# Mutational analysis of a minibinder against a Listeria fleischmannii DUF4355 protein

Sequence of the target, a DUF4355 domain-containing protein or one domain of it: MNKEEREQHENQKLKEEVEKLRKENNFSKMGEQASEMLTEEGIKANKTVIGLVVRDTAEDTKEAVEAFVGVVQEQAQVLAKEMLKGKTPPVKSTDGKAVSWRDNLMTNYQKARENN

Sequence of the starting 94-residue minibinder: SPDEAGEQFILIMKEFEEMDELADEMLEALKKAKIKVSADKVRKVVDKTINFGIKIIFEIAKKKGKITKDDIKGVVDIAKDLLKNIVKILEKLQ

Computed backbone of the complex, before any changes:
Amino acid sequence: MNKEEREQHENQKLKEEVEKLRKENNFSKMGEQASEMLTEEGIKANKTVIGLVVRDTAEDTKEAVEAFVGVVQEQAQVLAKEMLKGKTPPVKSTDGKAVSWRDNLMTNYQKARENN
Amino acid sequence: SPDEAGEQFILIMKEFEEMDELADEMLEALKKAKIKVSADKVRKVVDKTINFGIKIIFEIAKKKGKITKDDIKGVVDIAKDLLKNIVKILEKLQ
Repeated sequence: MNKEEREQHENQKLKEEVEKLRKENNFSKMGEQASEMLTEEGIKANKTVIGLVVRDTAEDTKEAVEAFVGVVQEQAQVLAKEMLKGKTPPVKSTDGKAVSWRDNLMTNYQKARENN
Repeated sequence: SPDEAGEQFILIMKEFEEMDELADEMLEALKKAKIKVSADKVRKVVDKTINFGIKIIFEIAKKKGKITKDDIKGVVDIAKDLLKNIVKILEKLQ
């Protein structure tokens, strides 16, 4: 490798490091904004939620946060209304059992294993 | 990998088993707020809330190609906040 090729390799490595640092800084800045918006909506801003909603720009991050909060709030409204209905939801069965979250999780796991 | 998928499955089960036990706490909170609901409805809502959390876990796994213990615990926290929001909504409707 001649001098020019080595310098070009080192320059490329520096560009990759600068890009990595830029992305880390942007994630931190967007994470702080996401954390503030989530807290205003009453959702604890853990790293998992921040990772779901952080985008490259503040506007895209805001849209992702609003979408996430909207989905959570809609689910809460649906379930609250279900609890206030005067009737038990349709429950079929001789013993009254519905499919549990454990059964659904097992089914999803088995499907994932079969598709691999 | 199959071994990692099995470990993740067990961890999801363990974390949501702990959340499933919150049904009694939710029922008590509703009784204190003088909201009449059956234990069966509360358990059904907790079950649906856990399923919502499991759905988010699978979406994270698709996006990241993997899921960590911290991710699973973070989603459990989302699901717990959802239950609290349900209680608050019911209290406001009184």

The site was largely helical. Binder helices 1 and 2 enclosed target W101 and L105, while helices 2 and 3 lay along the target stretch from F68 to L84, and helix 3 also reached target K44, N46 and T48. All structures and binding effects were computed rather than measured. Each candidate carried mutations in the best binder so far, termed the parent, and was compared with it.

## F16E, D20P, L82Y and I89K

With F16E, D20P, L82Y and I89K applied, binding was predicted to be reduced. Binder positions 16 and 20 largely released target W101, the salt bridge to target R102 from position 20 disappeared, and the pose shifted. Proline can disrupt a helix, and these losses presumably outweighed the new contact of Y82 with target L79 and hydrogen bond from K89 to target Q73.

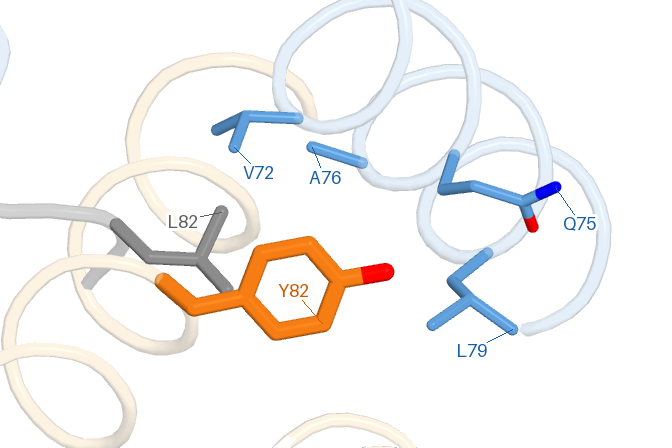
L82Y beside target V72, Q75, A76 and L79, with the old side chain gray, the new one orange and target residues blue. These views use one predicted model apiece and draw its polar contacts as dashes; the text goes by what most predictions agree on, which may be fewer bonds.

## D20Q, V37I, K63P and L82M

Under the D20Q, V37I, K63P and L82M variant, the modelled interaction was essentially unaffected. Binder Q20 stayed against target W101 and exchanged the salt bridge to target R102 for a hydrogen bond. Binder I37 and M82 conserved their hydrophobic contacts, and position 63 lay outside the interface.

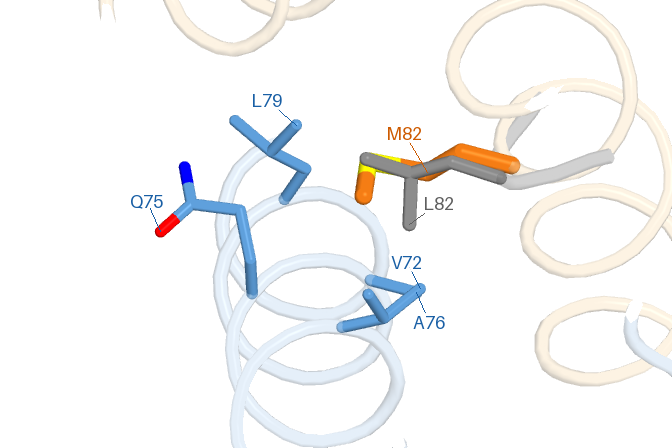
L82M with target V72, Q75, A76 and L79.

## A5Q, F58Y and N85K

In the A5Q, F58Y and N85K variant, predicted recognition improved, and this candidate became the parent. Binder N85 had only grazed the target, whereas the longer lysine rested on target V72 and hydrogen-bonded to target Q73 and the E41 backbone. Binder Q5 settled against target Y109, while Y58 retained target N108 but loosened from L105. The lysine's reach offered a plausible explanation, although no mutation was tested alone.

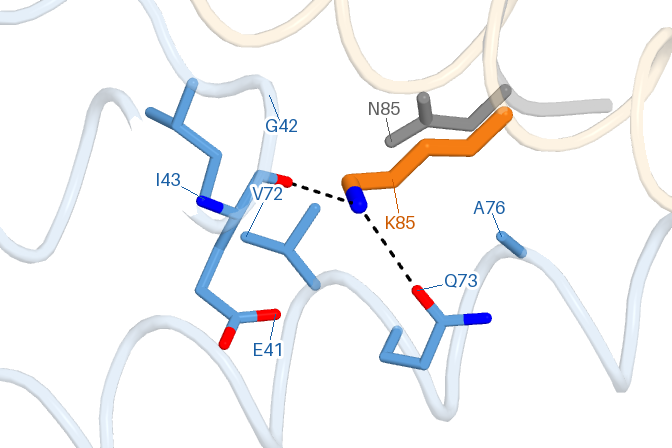
N85K with target E41, V72 and Q73.

## D20E, K44E, D71T and I78L

Modelling of D20E, K44E, D71T and I78L indicated improved binding, and all four were carried into a new parent. Binder E20 kept its hydrogen bond to target W101 and salt bridge to R102, and added packing against the indole. Elsewhere, binder Q5 gained a hydrogen bond to the target A112 backbone. The other mutations did not explain the gain: T71 lost a hydrogen bond to target T48, L78 kept target F68 but not V49, and E44 approached the like-charged target E82.

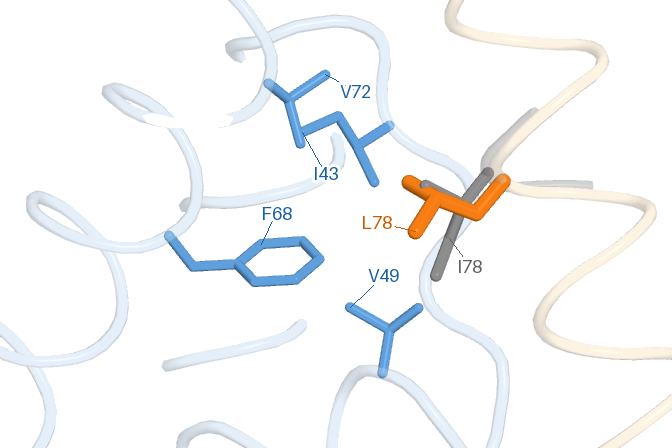
I78L with target I43, V49, F68 and V72.

## F9L, M13V, V37F and F52K

The F9L, M13V, V37F and F52K mutant was expected to bind about as well as the parent, which was retained. Binder L9 preserved contacts with target L105, M106 and Y109, and F37 remained on target M83. The shorter V13 withdrew from target W101 and L105. Binder K52 gave up target V71 but hydrogen-bonded to Q75 and touched L79, perhaps compensating.

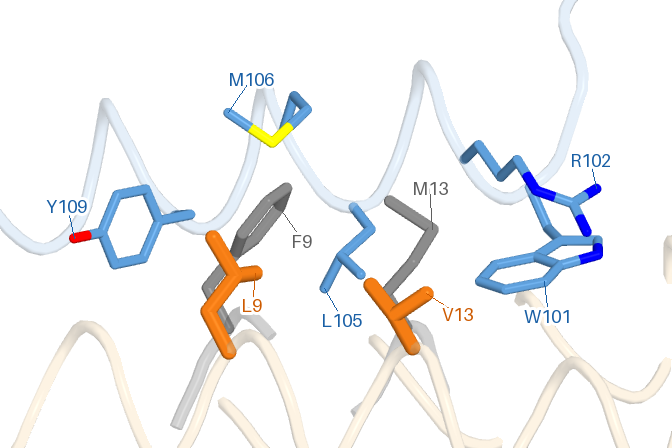
F9L and M13V with target W101, L105, M106 and Y109.

## Q5R, F16W, L78A and L82V

With Q5R, F16W, L78A and L82V applied, predicted binding was greatly reduced. Binder R5 lost the hydrogen bond to target A112, and A78 scarcely reached target F68, probably leaving that aromatic ring poorly covered. Binder W16 and V82 kept their partners, but the unchanged K85 lost its hydrogen bond to target Q73.

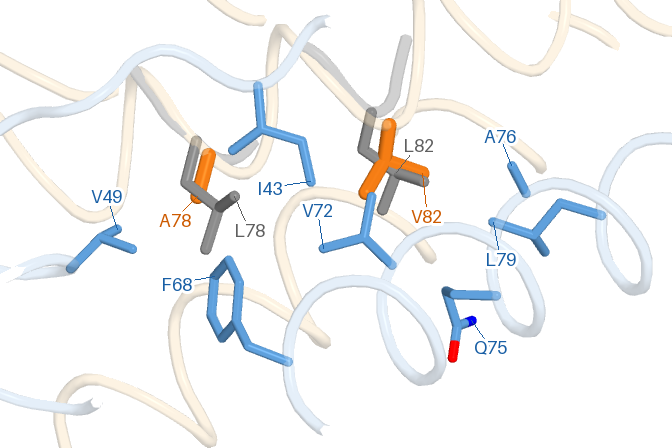
L82V and L78A with target F68, V72, Q75 and A76.

## M13F, E44D, F52L and D81K

Under the M13F, E44D, F52L and D81K variant, the computed interaction was strongly disfavoured. Binder L52 largely left target V71 and Q75, without the replacement contacts that lysine had made. Binder K81 lost the hydrogen bond to the target K44 backbone and brought positive charge towards that lysine, a possible further cost. Binder F13 kept the methionine's partners, and D44 touched target P89 while remaining near E82.

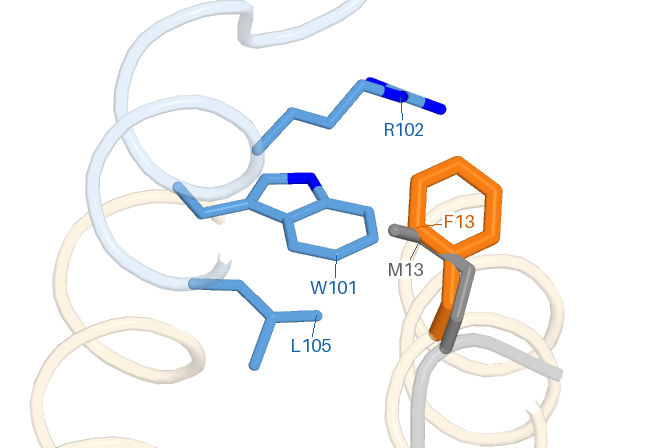
M13F with target W101, R102 and L105.

## E20Y, E44R, K85Y and I86A

In the E20Y, E44R, K85Y and I86A variant, predicted recognition was poorer than in the parent. Binder Y20 held target W101 but could not form the salt bridge to R102, and R44 found no stable partner. Binder Y85 traded hydrogen bonds with target E41 and Q73 for others to the G42 and I43 backbone. Truncation to A86 removed contact with target A76, presumably loosening the helix-to-helix fit.

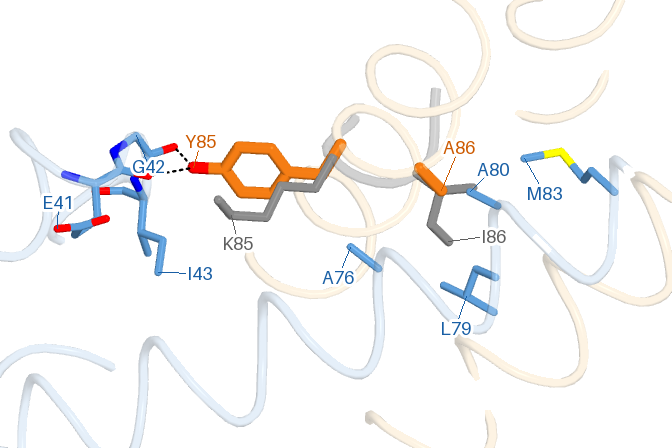
K85Y and I86A with target G42, I43, A76 and A80.

## T71D, K85N and I89T

Modelling of T71D, K85N and I89T indicated impaired binding. Binder D71 recovered its hydrogen bond to target T48, but N85 lost those to target E41 and Q73, and the smaller T89 no longer met target A76. This partial reversion supported a role for lysine at position 85 without isolating it.

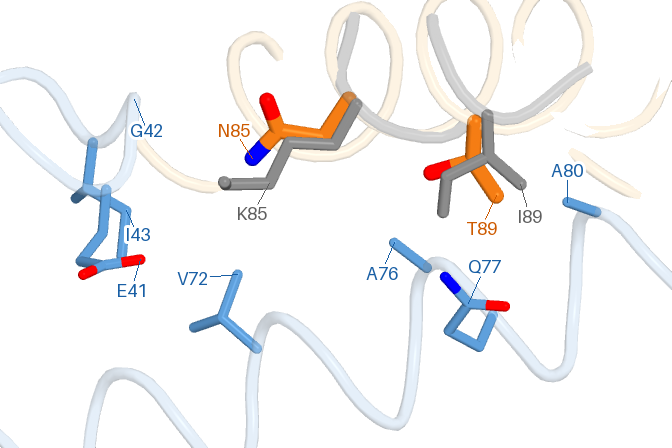
K85N and I89T with target E41, V72, A76 and Q77.

## I50V, I54S and D81G

The I50V, I54S and D81G mutant was expected to bind less avidly than the parent. Both binder isoleucines had covered target W101, and I54 also L105. Their smaller replacements largely abandoned this hydrophobic patch, as did binder M13, which probably contributed to the decline. Binder G81 also lost the hydrogen bond to target K44, and glycine tends to destabilise helices.

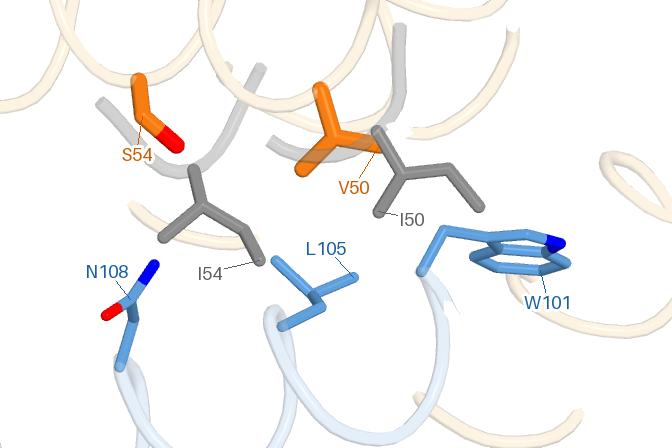
I54S and I50V with target W101, L105 and N108, the old binder superimposed on the new pose.

## L30I, K41L and L82Y

With L30I, K41L and L82Y applied, predicted binding fell sharply. Binder I30 lost target M83, as did the unchanged M26 and V42, although L41 retained it and reached target K87 and T88. Binder Y82 again added target L79. Since position 30 did not consistently contact M83 in the starting design, its loss alone was a doubtful cause; tyrosine at 82, present in both this and an earlier poorer candidate, may have been too bulky.

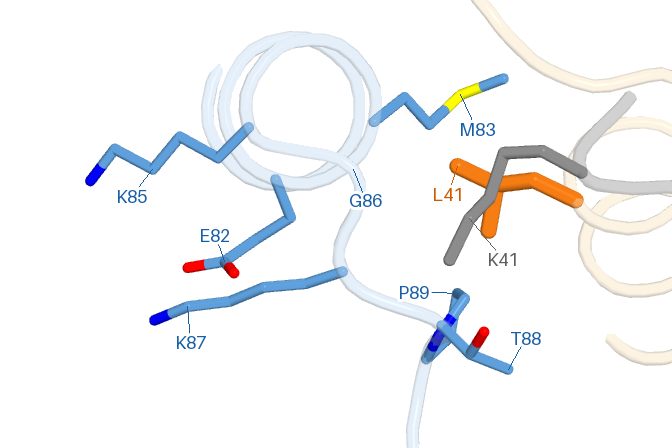
K41L with target M83, K87 and T88.

## K41A, E44W and I50R

Under the K41A, E44W and I50R variant, the modelled interaction was broadly unaffected. Binder A41 retreated from target M83, but W44 spread across target L79, E82 and M83 and removed the like-charge pairing. Binder R50 still lay against target W101, probably through its aliphatic stem. Binder E20 lost target W101 and R102, suggesting that these contacts could be compensated.

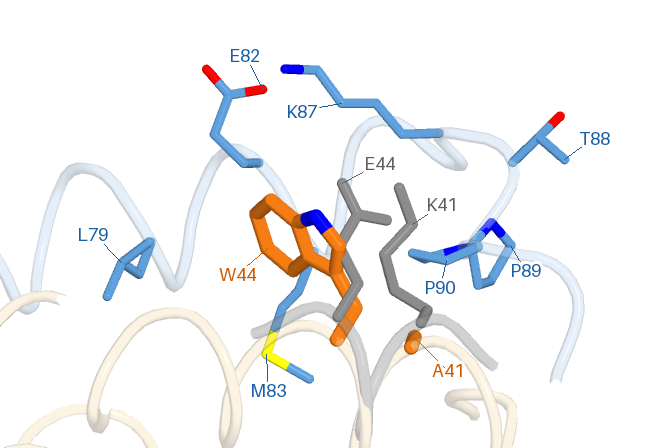
E44W and K41A with target L79, E82 and M83.

## I35V, T71D, D81T and L90A

In the I35V, T71D, D81T and L90A variant, predicted recognition roughly equalled that of the parent. Binder A90 relinquished target A80 and M83 but kept L84, which binder L93 and Q94 now also contacted and V35 grazed. Binder D71 regained its hydrogen bond to target T48, while T81 exchanged the bond to target K44 for contact with I43.

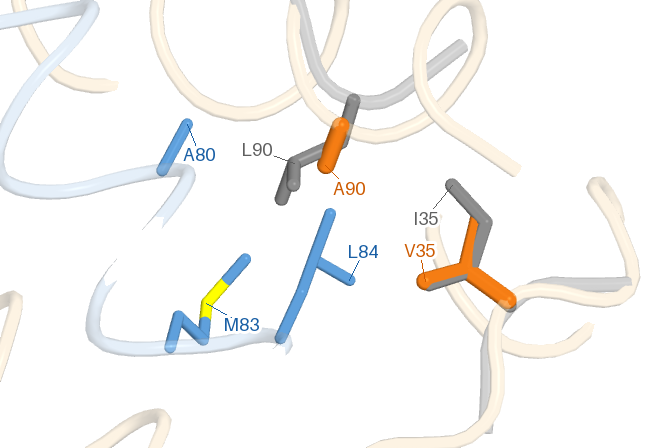
L90A and I35V with target A80, M83 and L84.

## P2S, G6E, D47E and K55P

Modelling of P2S, G6E, D47E and K55P indicated essentially unaltered binding. Binder E47 reproduced the aspartate's contact with target S100 and hydrogen bond to the W101 backbone, so either acid appeared suitable. Binder positions 2, 6 and 55 made at most glancing contacts, and even the helical proline was accommodated.

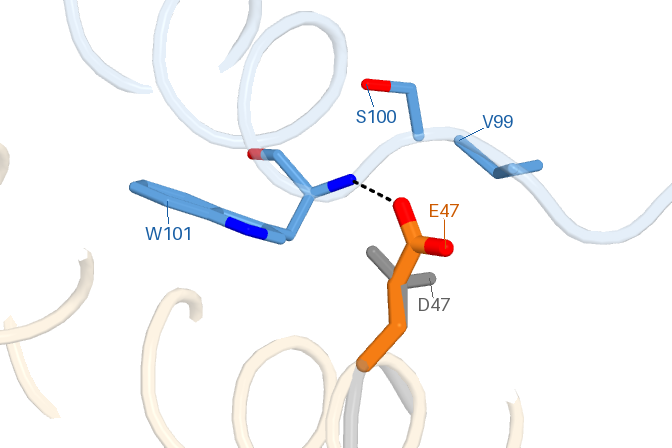
D47E with target V99, S100 and W101.

## L30E, K41Q and L93M

The L30E, K41Q and L93M mutant was expected to bind much as the parent did. Binder E30 left target M83, further suggesting that this contact was dispensable. Binder Q41 stayed against target M83 and added a hydrogen bond to its backbone, while M93 engaged target L84 more fully than leucine had.

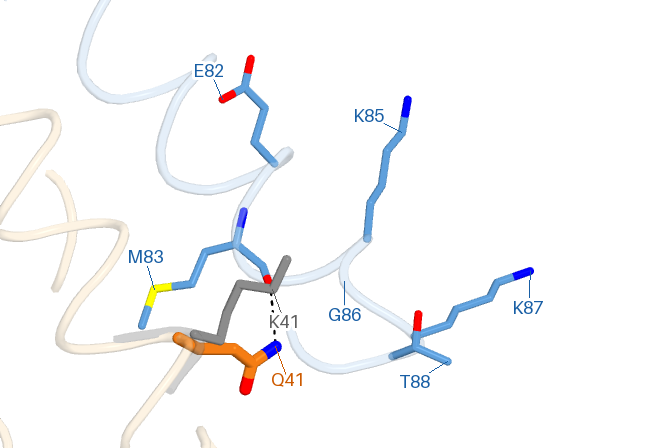
K41Q with target E82, M83 and K85.

## D47L, N51M, Y58L and I86L

With D47L, N51M, Y58L and I86L applied, predicted binding was markedly reduced. The nonpolar binder side chains L47 and M51 could not replace the hydrogen bonds to the target W101 backbone and N104, a likely cost. Binder L58 moved from target L105 and N108 to Y109 and A112, and L86, like alanine earlier, lost target A76.

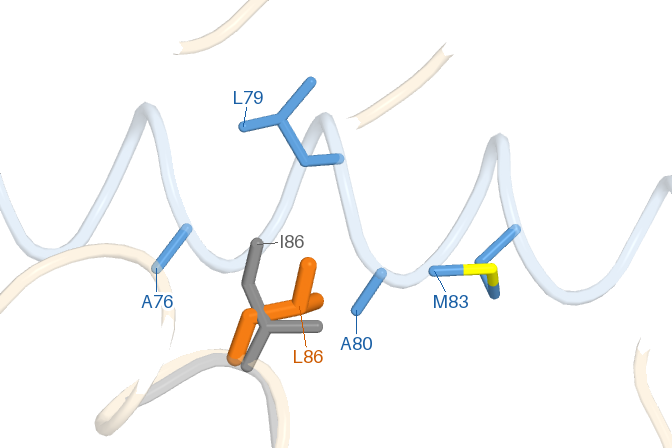
I86L with target A76, L79, A80 and M83.

## E15K, N51Q and D81T

Under the E15K, N51Q and D81T variant, the computed interaction was largely unaffected. Unlike methionine, binder Q51 remained against target W101 and N104, and its amide found a new hydrogen-bond partner in the target V99 backbone. Binder T81 again rested on target I43, and position 15 stayed outside the interface.

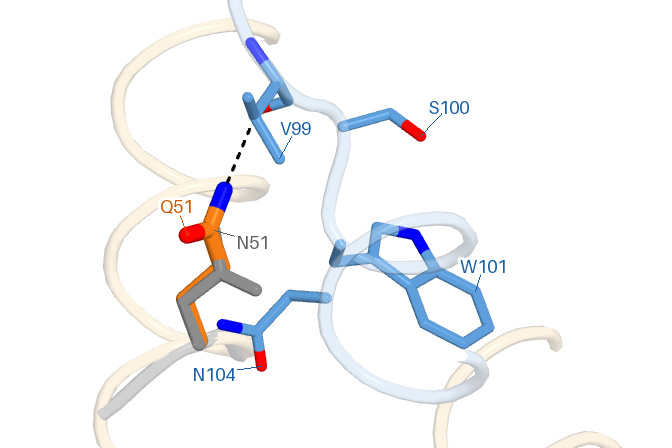
N51Q with target V99, W101 and N104.

## The best design and the requirements of the site

The best design combined A5Q, F58Y and N85K with D20E, K44E, D71T and I78L. Its interface was modelled with confidence, and its predicted binding was far better than that of the starting design.

Sequence of the best design: SPDEQGEQFILIMKEFEEMEELADEMLEALKKAKIKVSADKVREVVDKTINFGIKIIYEIAKKKGKITKDTIKGVVDLAKDLLKKIVKILEKLQ

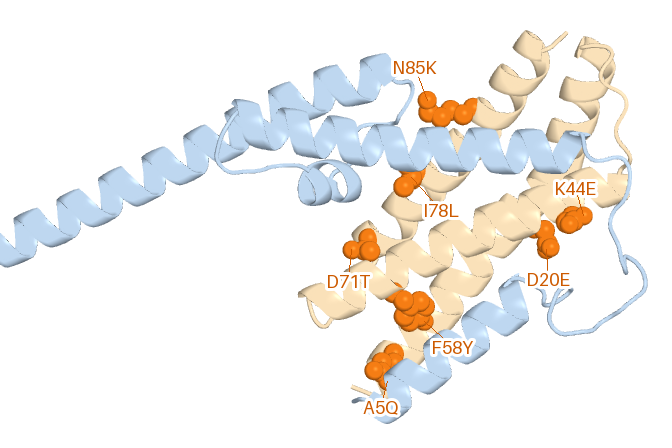
The final complex, with the target pale blue, the binder pale orange and side chains differing from the start shown as orange spheres.

Because mutations were made in groups, individual preferences remained inferences. Around target W101 and L105, the predictions favoured substantial nonpolar surface from binder F16, I50 and I54, bordered by hydrogen-bonding groups: an acid at 47, an amide at 51, and an acid or glutamine at 20. Along the target helix from F68 to A80, they favoured leucine or isoleucine at binder 78, leucine or methionine at 82, and isoleucine at 86 and 89, with lysine at 85 reaching target E41 and Q73. Binder positions 30, 37, 41 and 44, around target M83, appeared more permissive.

The predictions argued against shrinking binder positions 54, 78 or 86, placing tyrosine at 82 or proline at 20, and replacing the polar side chains at 47 and 51 with purely hydrophobic ones.